# A nanobody against an Endozoicomonas HPt domain

A lone tyrosine is the only aromatic residue in this site, a helical surface where aliphatic side chains lie among acids, amides and lysines. The site belongs to an HPt domain-containing protein from Endozoicomonas, and the binder is a nanobody. Every structure and every binding effect described here is a computational prediction, not a measurement.

Target sequence: MLDLTNLQQITDGNRAMLNSLLSEFVRTTDSDLKDLANAVSSQQKDLITRLSHRIKGAASIVGASELAELTGELETKGKQAHPDDSSELLNKIIDCYNDVSKEIDLYK

Starting nanobody: QVQLQESGGGLVQAGGSLRLSCATSTHLSSIGSMAWFRQAPGKEREFVAVLLLRIGFTDYANSVKNRFTISRDNAKNTVYLQMNSLKPEDTAVYYCAASSRSEKSTDPSKYANWGQGTQVTVSS

Folding the sequences together gives this model.
Amino acid sequence: MLDLTNLQQITDGNRAMLNSLLSEFVRTTDSDLKDLANAVSSQQKDLITRLSHRIKGAASIVGASELAELTGELETKGKQAHPDDSSELLNKIIDCYNDVSKEIDLYK
Amino acid sequence: QVQLQESGGGLVQAGGSLRLSCATSTHLSSIGSMAWFRQAPGKEREFVAVLLLRIGFTDYANSVKNRFTISRDNAKNTVYLQMNSLKPEDTAVYYCAASSRSEKSTDPSKYANWGQGTQVTVSS
């Protein structure tokens, strides 16, 4: 479920600005998730941590709380000295993002 | 229900190239992920490549990495498998598969839709 309350407050009811911020979120998150998937496949833990943190922050701003929670879990794994295989958590993140992006498309 | 049709298979000498096509009955934006699998005689169906259509992520089986490339053409609703430096052990029936979920998986049971397959034969 996408909660747009924060973005609506930030944009002060300006629908064009809200749609622009949502479009920017989708554009940047498409790119960041592709980079994150590559980082998980190559077990680059510092990159996993940084990308997860960035996606978590963006998800929090747009009100995608489940996506923020899942990327927060992956950020924590990236900080571990010997992180487990993160492929299953990554799959959950990408699937959750697909649902968020579809909800954004319906809103705009 | 998305329908998939493979094409582009055939007979090729070792070291050669082929491009497989997988035409879809729907726009690629309605599909979560697409993958190629292959099955050689007497063997289990094995993962070859996957494309997550939303984010453009690709991944490959180790045996084909750096030789095969999965790609797409949104205008033609088609996903491709470019196969270079082919070896006799690449001989198999190649299948495309699709899932409504946007997750990578090497498990065939995660894909609900399958094509009929196209034969690739690599001679020595």

Numbering is sequential along each chain and follows no antibody scheme. Each variant is built on, and compared with, the best design so far, called the template.

At the start, the binder's CDR2 covers the target's L33, A37, I94 and Y97, and its R54 pairs with the target's D30. CDR3 lies along the target's N91 to N98.

## E to Y at position 103

The binder's E103, in CDR3, packs against the target's N91. With tyrosine in its place, predicted binding is improved, and the variant becomes the template.

Y103 rests on the same asparagine. A ring probably offers a broader packing surface, and the mutation also removes a negative charge near the target's acidic D95.

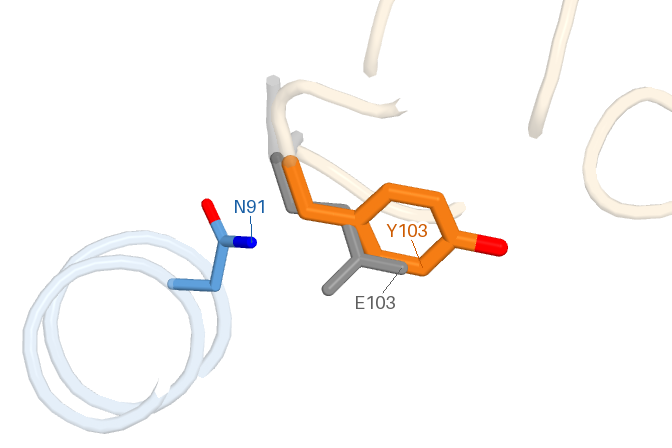
E to Y at position 103 beside the target's N91, with the old side chain gray, the new one orange and target residues blue. These views use one predicted model apiece and draw its polar contacts as dashes; some don't hold up in repeat predictions, and the text doesn't count them.

## F to Y at position 57, S to G at position 102

In CDR2, F57 lies on the target's A37 and N38. In CDR3, S102 packs on the target's N98 and makes a backbone hydrogen bond to D95. The predicted effect of the pair is positive, and both mutations are kept.

Y57 preserves the ring's contacts, while G102 only grazes the target. The binder's R54 gains a salt bridge to the target's D105, and Y103 takes over from R101 in packing on D95. Glycine may let the loop settle differently, but the two mutations cannot be credited separately.

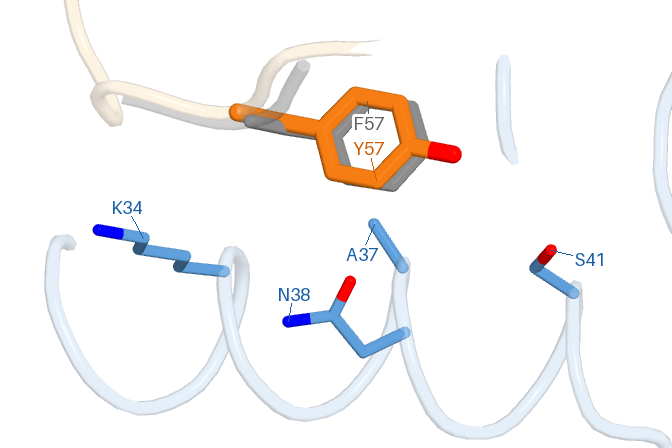
F to Y at position 57, with the target's K34, A37, N38 and S41.

## I to V at position 55

The binder's I55 sits in a hydrophobic patch formed by the target's L33, I94 and Y97. Valine is predicted to diminish binding, so the template stands.

V55 still touches L33 and Y97 but no longer reaches I94. One carbon shorter, it probably leaves the patch less well covered.

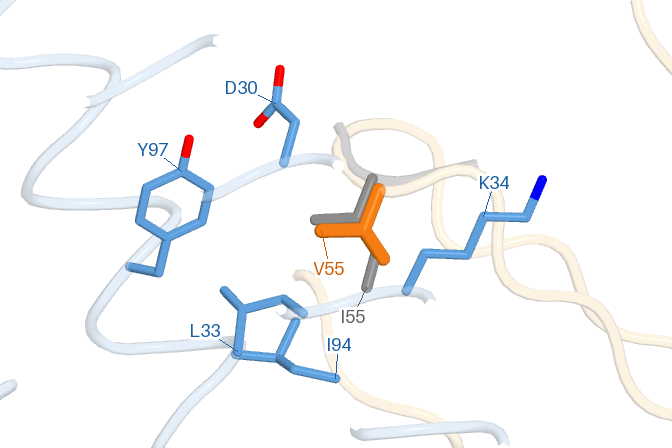
I to V at position 55, among the target's D30, L33, K34, I94 and Y97.

## G to D at position 56, K to W at position 104

The binder's G56 brushes the target's K34, and K104 hydrogen-bonds through its backbone to the target's N91. Predicted binding is essentially unchanged, and neither mutation is adopted.

D56 forms a salt bridge with K34, and W104 keeps the backbone bond while packing on L90 and N91. These additions bring no net gain, perhaps because hidden costs offset them.

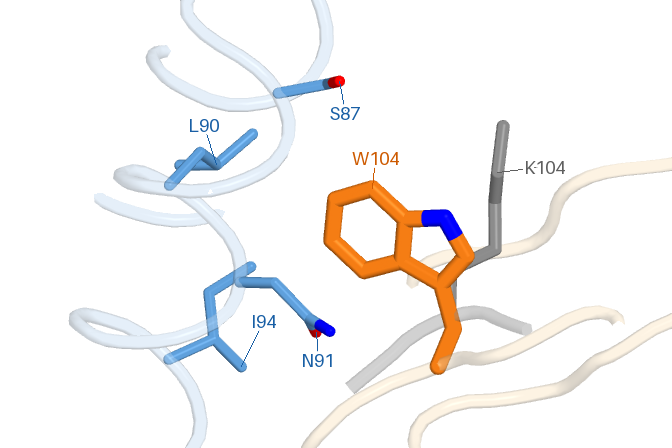
K to W at position 104, near the target's S87, L90, N91 and I94.

## I to Q at position 55

Glutamine replaces the isoleucine that covers the target's L33, I94 and Y97. The variant is predicted to bind far worse and is set aside.

Q55 packs on L33 and K34 and hydrogen-bonds to N98, but leaves I94 and Y97. The binder's L52 also comes off I94, and R54 loses its bridge to D105. In this template, the new polar contact apparently cannot repay the lost packing.

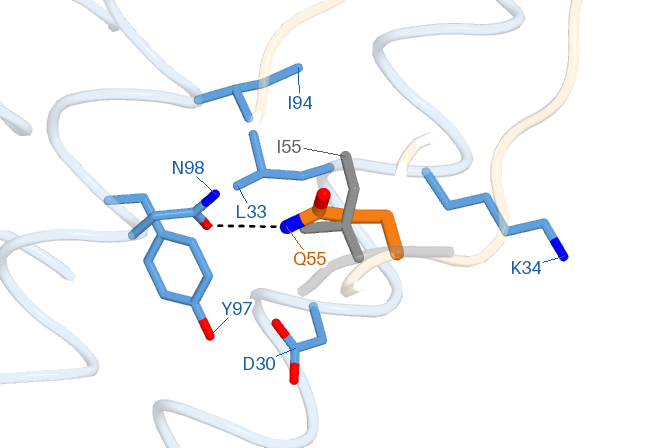
I to Q at position 55, with the target's D30, L33, K34, I94, Y97 and N98.

## Y to N at position 57

The ring of the binder's Y57 rests on the target's A37 and N38. Asparagine has a strongly negative predicted effect, and the tyrosine stays.

N57 makes only glancing contact, and the binder's I55 slips off the target's Y97. CDR3 gains backbone hydrogen bonds to D95 and N98, but these do not seem to replace a broad ring lying against the helix.

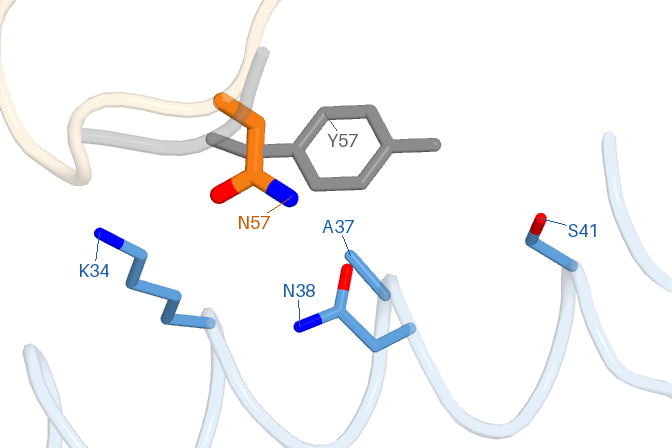
Y to N at position 57, facing the target's K34, A37, N38 and S41.

## R to S at position 101, K to W at position 104

The binder's R101 forms a salt bridge with the target's D95, while the backbone of K104 bonds to N91. Predicted binding is reduced, and the template is retained.

Serine at 101 scarcely reaches D95, and W104 keeps only the backbone bond. The missing salt bridge is the likelier cause, although the serine is not tested alone.

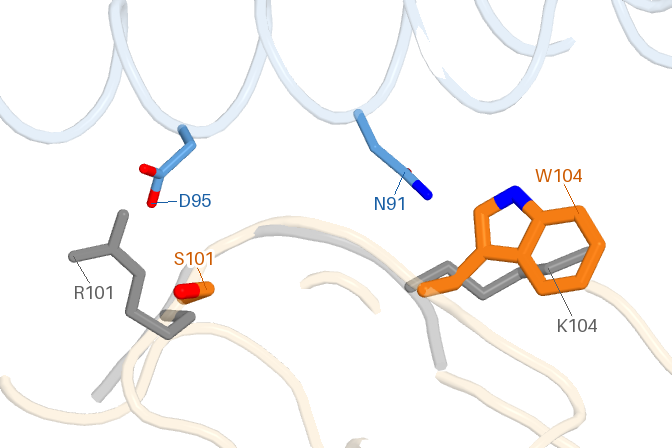
R to S at position 101 and K to W at position 104, with the target's N91 and D95.

## R to Y at position 54

The binder's R54 bridges the target's D30 and D105 and packs on the target's Y97 and S101. Tyrosine is predicted to diminish binding sharply and is rejected.

The variant has no reliable pose from which to read contacts. A neutral, rigid ring presumably cannot replace a long cation between two acids.

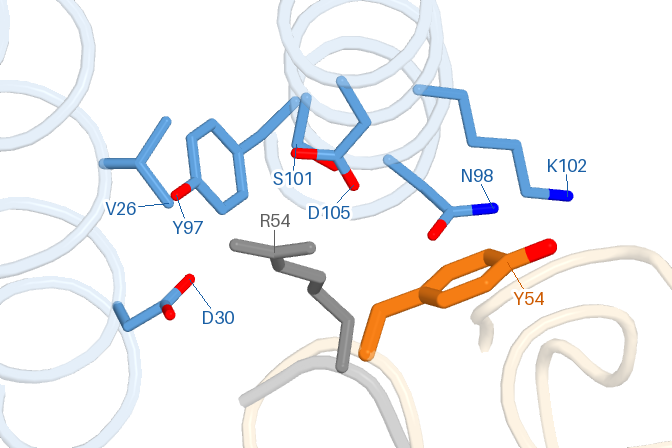
R to Y at position 54, laid onto the earlier design's pose, with the target's V26, D30, Y97, S101 and D105.

## S to D at position 30, G to T at position 32, I to Q at position 55

The binder's S30 and G32, in CDR1, have no consistent contact with the target, while I55 covers the target's L33, I94 and Y97. Together the mutations are predicted to boost binding, and all three enter the template.

The binder's new D30 pairs with the target's K102, and T32 lightly touches I94, D95 and N98. Q55 packs on the target's D30, L33 and K34, and Y57 gains a hydrogen bond to S41. R54 gives up D105, and Y103 leaves N91 and D95.

Glutamine alone was strongly unfavorable, so the CDR1 changes appear to compensate for it or to support a pose that suits it. Their individual shares are unknown.

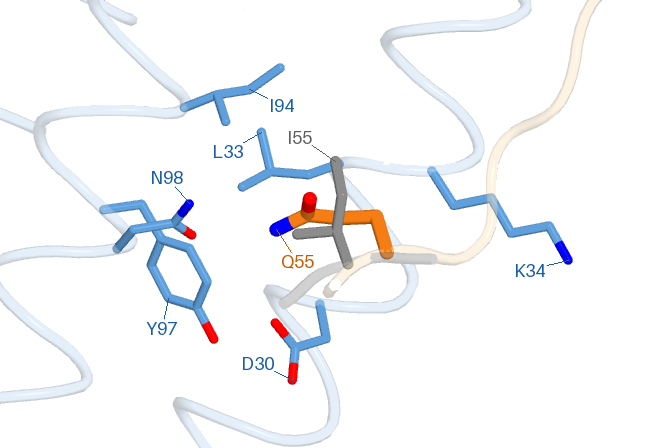
I to Q at position 55, surrounded by the target's D30, L33, K34, I94, Y97 and N98.

## G to D at position 56

The binder's G56, which just touches the target's K34, is now mutated alone. Predicted binding is greatly reduced, and the glycine remains.

D56 makes a backbone hydrogen bond to K34 but no salt bridge. Its neighbors suffer: Q55 leaves the target's D30, and Y57 loses its bond to S41. In this setting, a side chain at 56 may nudge CDR2 out of place.

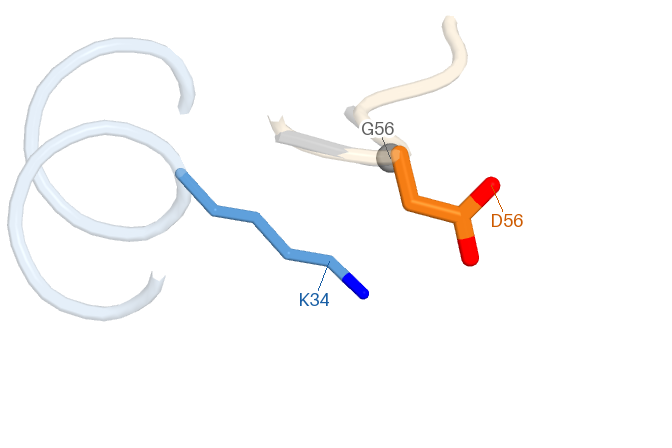
G to D at position 56, next to the target's K34.

## T to D at position 106

The binder's T106, in CDR3, makes no lasting contact with the target. The predicted effect of aspartate is positive, and it is carried forward.

D106 also stays clear of the target, so contacts do not explain the gain. An influence on loop shape is possible.

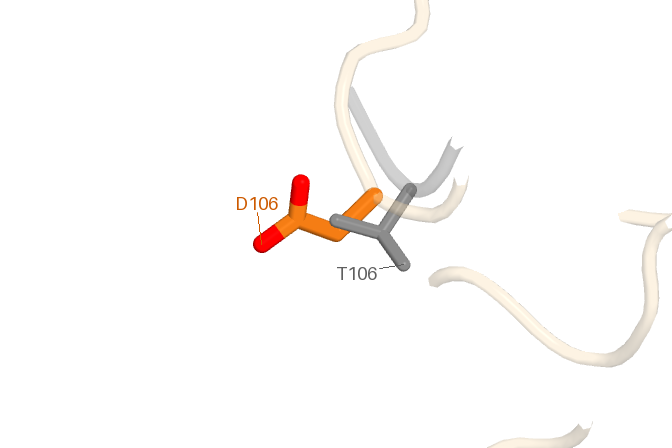
T to D at position 106, with no target residue close enough to be drawn.

## G to D at position 56, alongside D106

In the updated template, the binder's G56 still skims the target's K34. The aspartate variant is predicted to bind worse and is not kept.

D56 hardly engages the lysine, and Q55 loses a hydrogen bond it makes to the target's N98 in this template. Again the cost seems to fall on a neighbor.

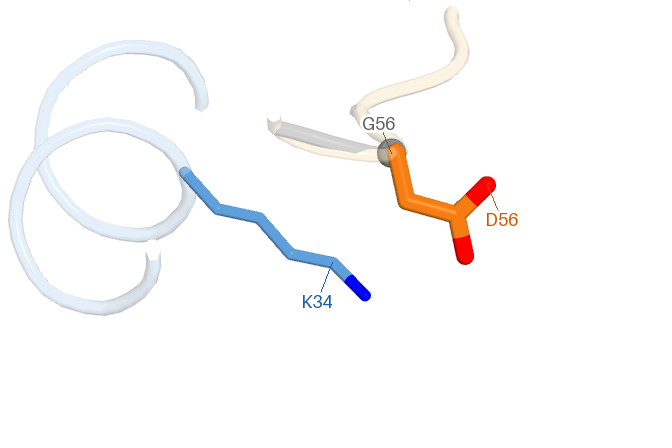
G to D at position 56, shown with the target's K34.

## Q to D at position 55, G to W at position 56, K to Y at position 110

The binder's Q55 packs on the target's D30, L33 and K34 and bonds to N98. G56 grazes K34, and K110 in CDR3 grazes the target's E88. The predicted effect is strongly negative, and all three mutations are dropped.

No dependable pose emerges. An acid beside the target's D30 and a bulky ring in place of glycine are both plausible liabilities, but neither is isolated.

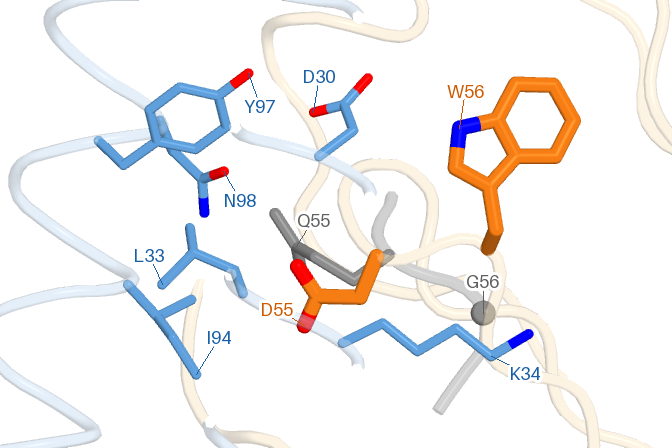
Q to D at position 55 and G to W at position 56, with the target's D30, L33, K34, I94, Y97 and N98.

## G to D at position 56, R to S at position 101, K to W at position 104

The binder's R101 now bridges the target's D95 and D99, while G56 and K104 lightly touch the target's K34 and S87, respectively. This combination is predicted to bind much worse, leaving the template as it is.

Its placement is too uncertain to assign contacts. Removing the arginine's salt bridges probably compounds the penalty that D56 already carries here.

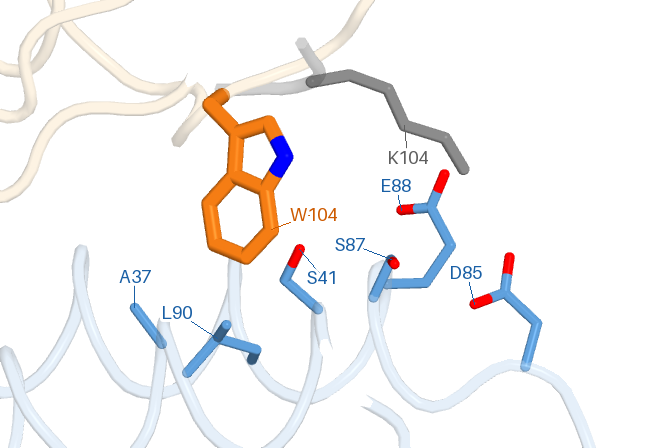
K to W at position 104, laid onto the earlier design's pose, near the target's S87, E88 and L90.

## T to H at position 32

The binder's T32 sits at the edge of contact with the target's I94, D95 and N98. With histidine, predicted binding is markedly reduced, so threonine is retained.

H32 hydrogen-bonds to N98, but L52 leaves I94, Q55 leaves the target's D30, and R101 loses D99. The larger ring likely crowds this spot and displaces the other loops.

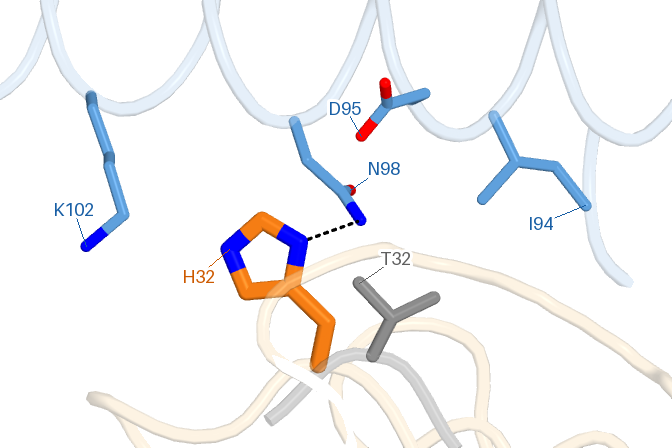
T to H at position 32, with the target's I94, D95, N98 and K102.

## Y to I at position 57

The binder's Y57 packs on the target's K34, A37 and N38 and hydrogen-bonds to S41. Isoleucine is predicted to diminish binding greatly and is discarded.

I57 keeps K34 and A37 but loses N38 and S41, and Q55 loses its packing on the target's D30, L33 and K34. Taken with the asparagine variant, this suggests that the position needs the ring's shape and reach, beyond hydrophobicity alone.

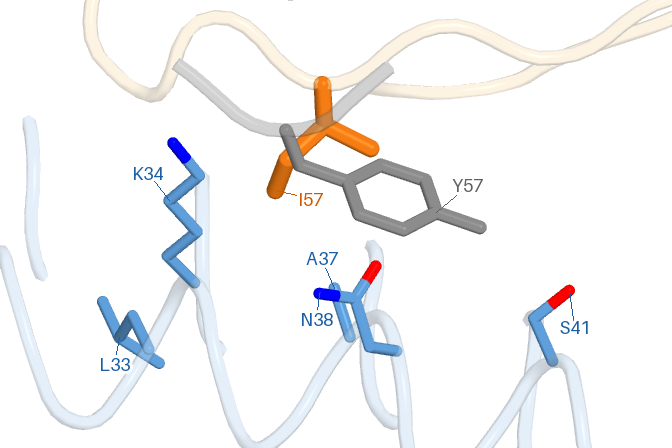
Y to I at position 57, against the target's L33, K34, A37, N38 and S41.

## Q to F at position 55, G to S at position 56, R to N at position 101

The binder's Q55 contacts the target's D30, L33, K34 and N98, G56 brushes K34, and R101 pairs with D95 and D99. The predicted effect is large and negative, and the template does not change.

The variant cannot be placed with confidence. Asparagine cannot form the arginine's salt bridges, and phenylalanine may be too bulky, but the causes cannot be separated.

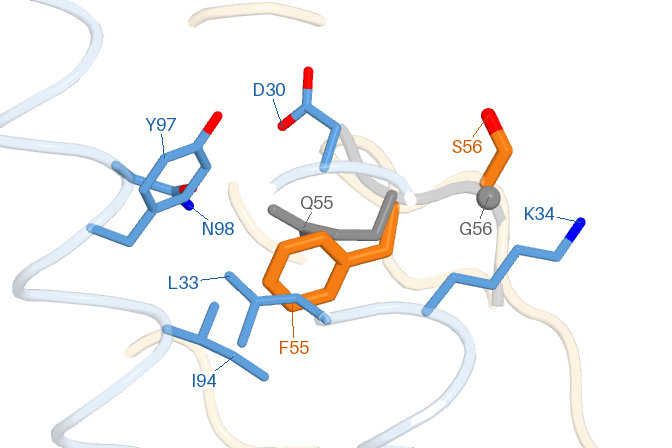
Q to F at position 55 and G to S at position 56, laid onto the earlier design's pose, with the target's D30, L33, K34, I94, Y97 and N98.

## G to D at position 56, K to S at position 104

The binder's G56 and K104 make only marginal contact, with the target's K34 and S87, respectively. Predicted binding is improved, and both mutations are adopted.

D56 only grazes K34, and S104 has no steady contact. Because D56 alone was unfavorable on this same template, the serine appears to make the difference, by itself or in combination. The contacts do not show how.

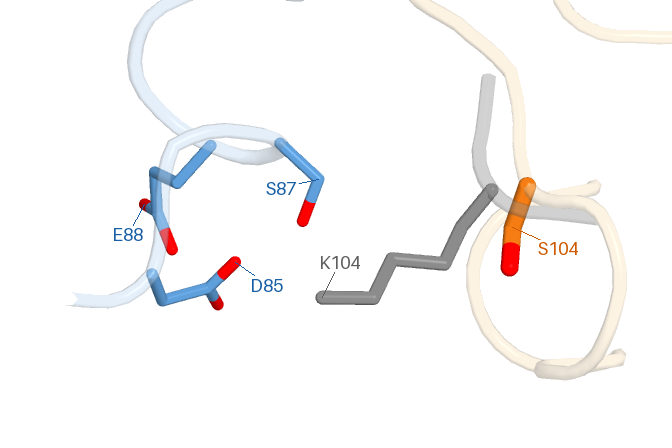
K to S at position 104, near the target's D85, S87 and E88.

## What this target wants from a binder

The last variant is the best overall. It is predicted to bind far better than the starting nanobody, and its modelled interface is confident.

Final nanobody: QVQLQESGGGLVQAGGSLRLSCATSTHLSDITSMAWFRQAPGKEREFVAVLLLRQDYTDYANSVKNRFTISRDNAKNTVYLQMNSLKPEDTAVYYCAASSRGYSSDDPSKYANWGQGTQVTVSS

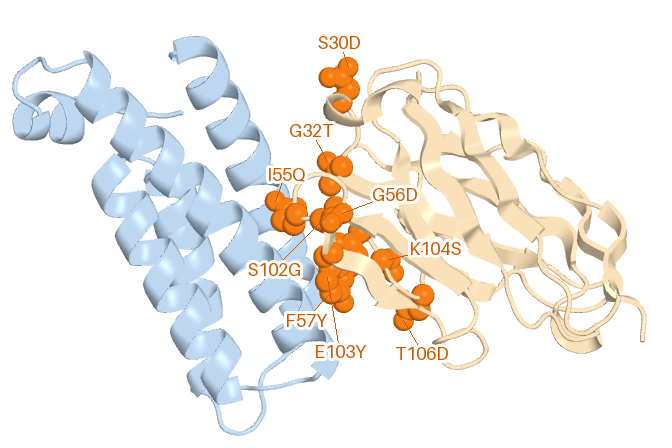
The final complex, with the target pale blue, the binder pale orange and side chains that differ from the start as orange spheres.

The predictions favor arginines facing the target's acids. The binder's R54 pairs with the target's D30 and hydrogen-bonds to the target's S101, while the binder's R101 pairs with D95. Every variant that removes either arginine fares worse, though only position 54 is tested alone.

They also favor two tyrosines on the binder: Y57 across the target's K34, A37 and N38, and Y103 on L90 and I94, with its backbone bonded to N91. The binder's L52 adds aliphatic packing on I94, and G102 makes a backbone bond to D95.

Binder position 55 needs a side chain that reaches well across the surface around the target's L33. Isoleucine suits the early template, while glutamine, which can bond to N98, is favored only together with the binder's D30 and T32. Aspartate at 56 likewise depends on context, bringing a predicted gain only when paired with serine at 104. Aspartate at 106 is favored without touching the target.

The predictions argue against losing the arginines, removing the ring at 57, shortening 55 to valine or enlarging 32 to histidine. They also disfavor a new hydrogen bond that comes at the cost of the packing around it.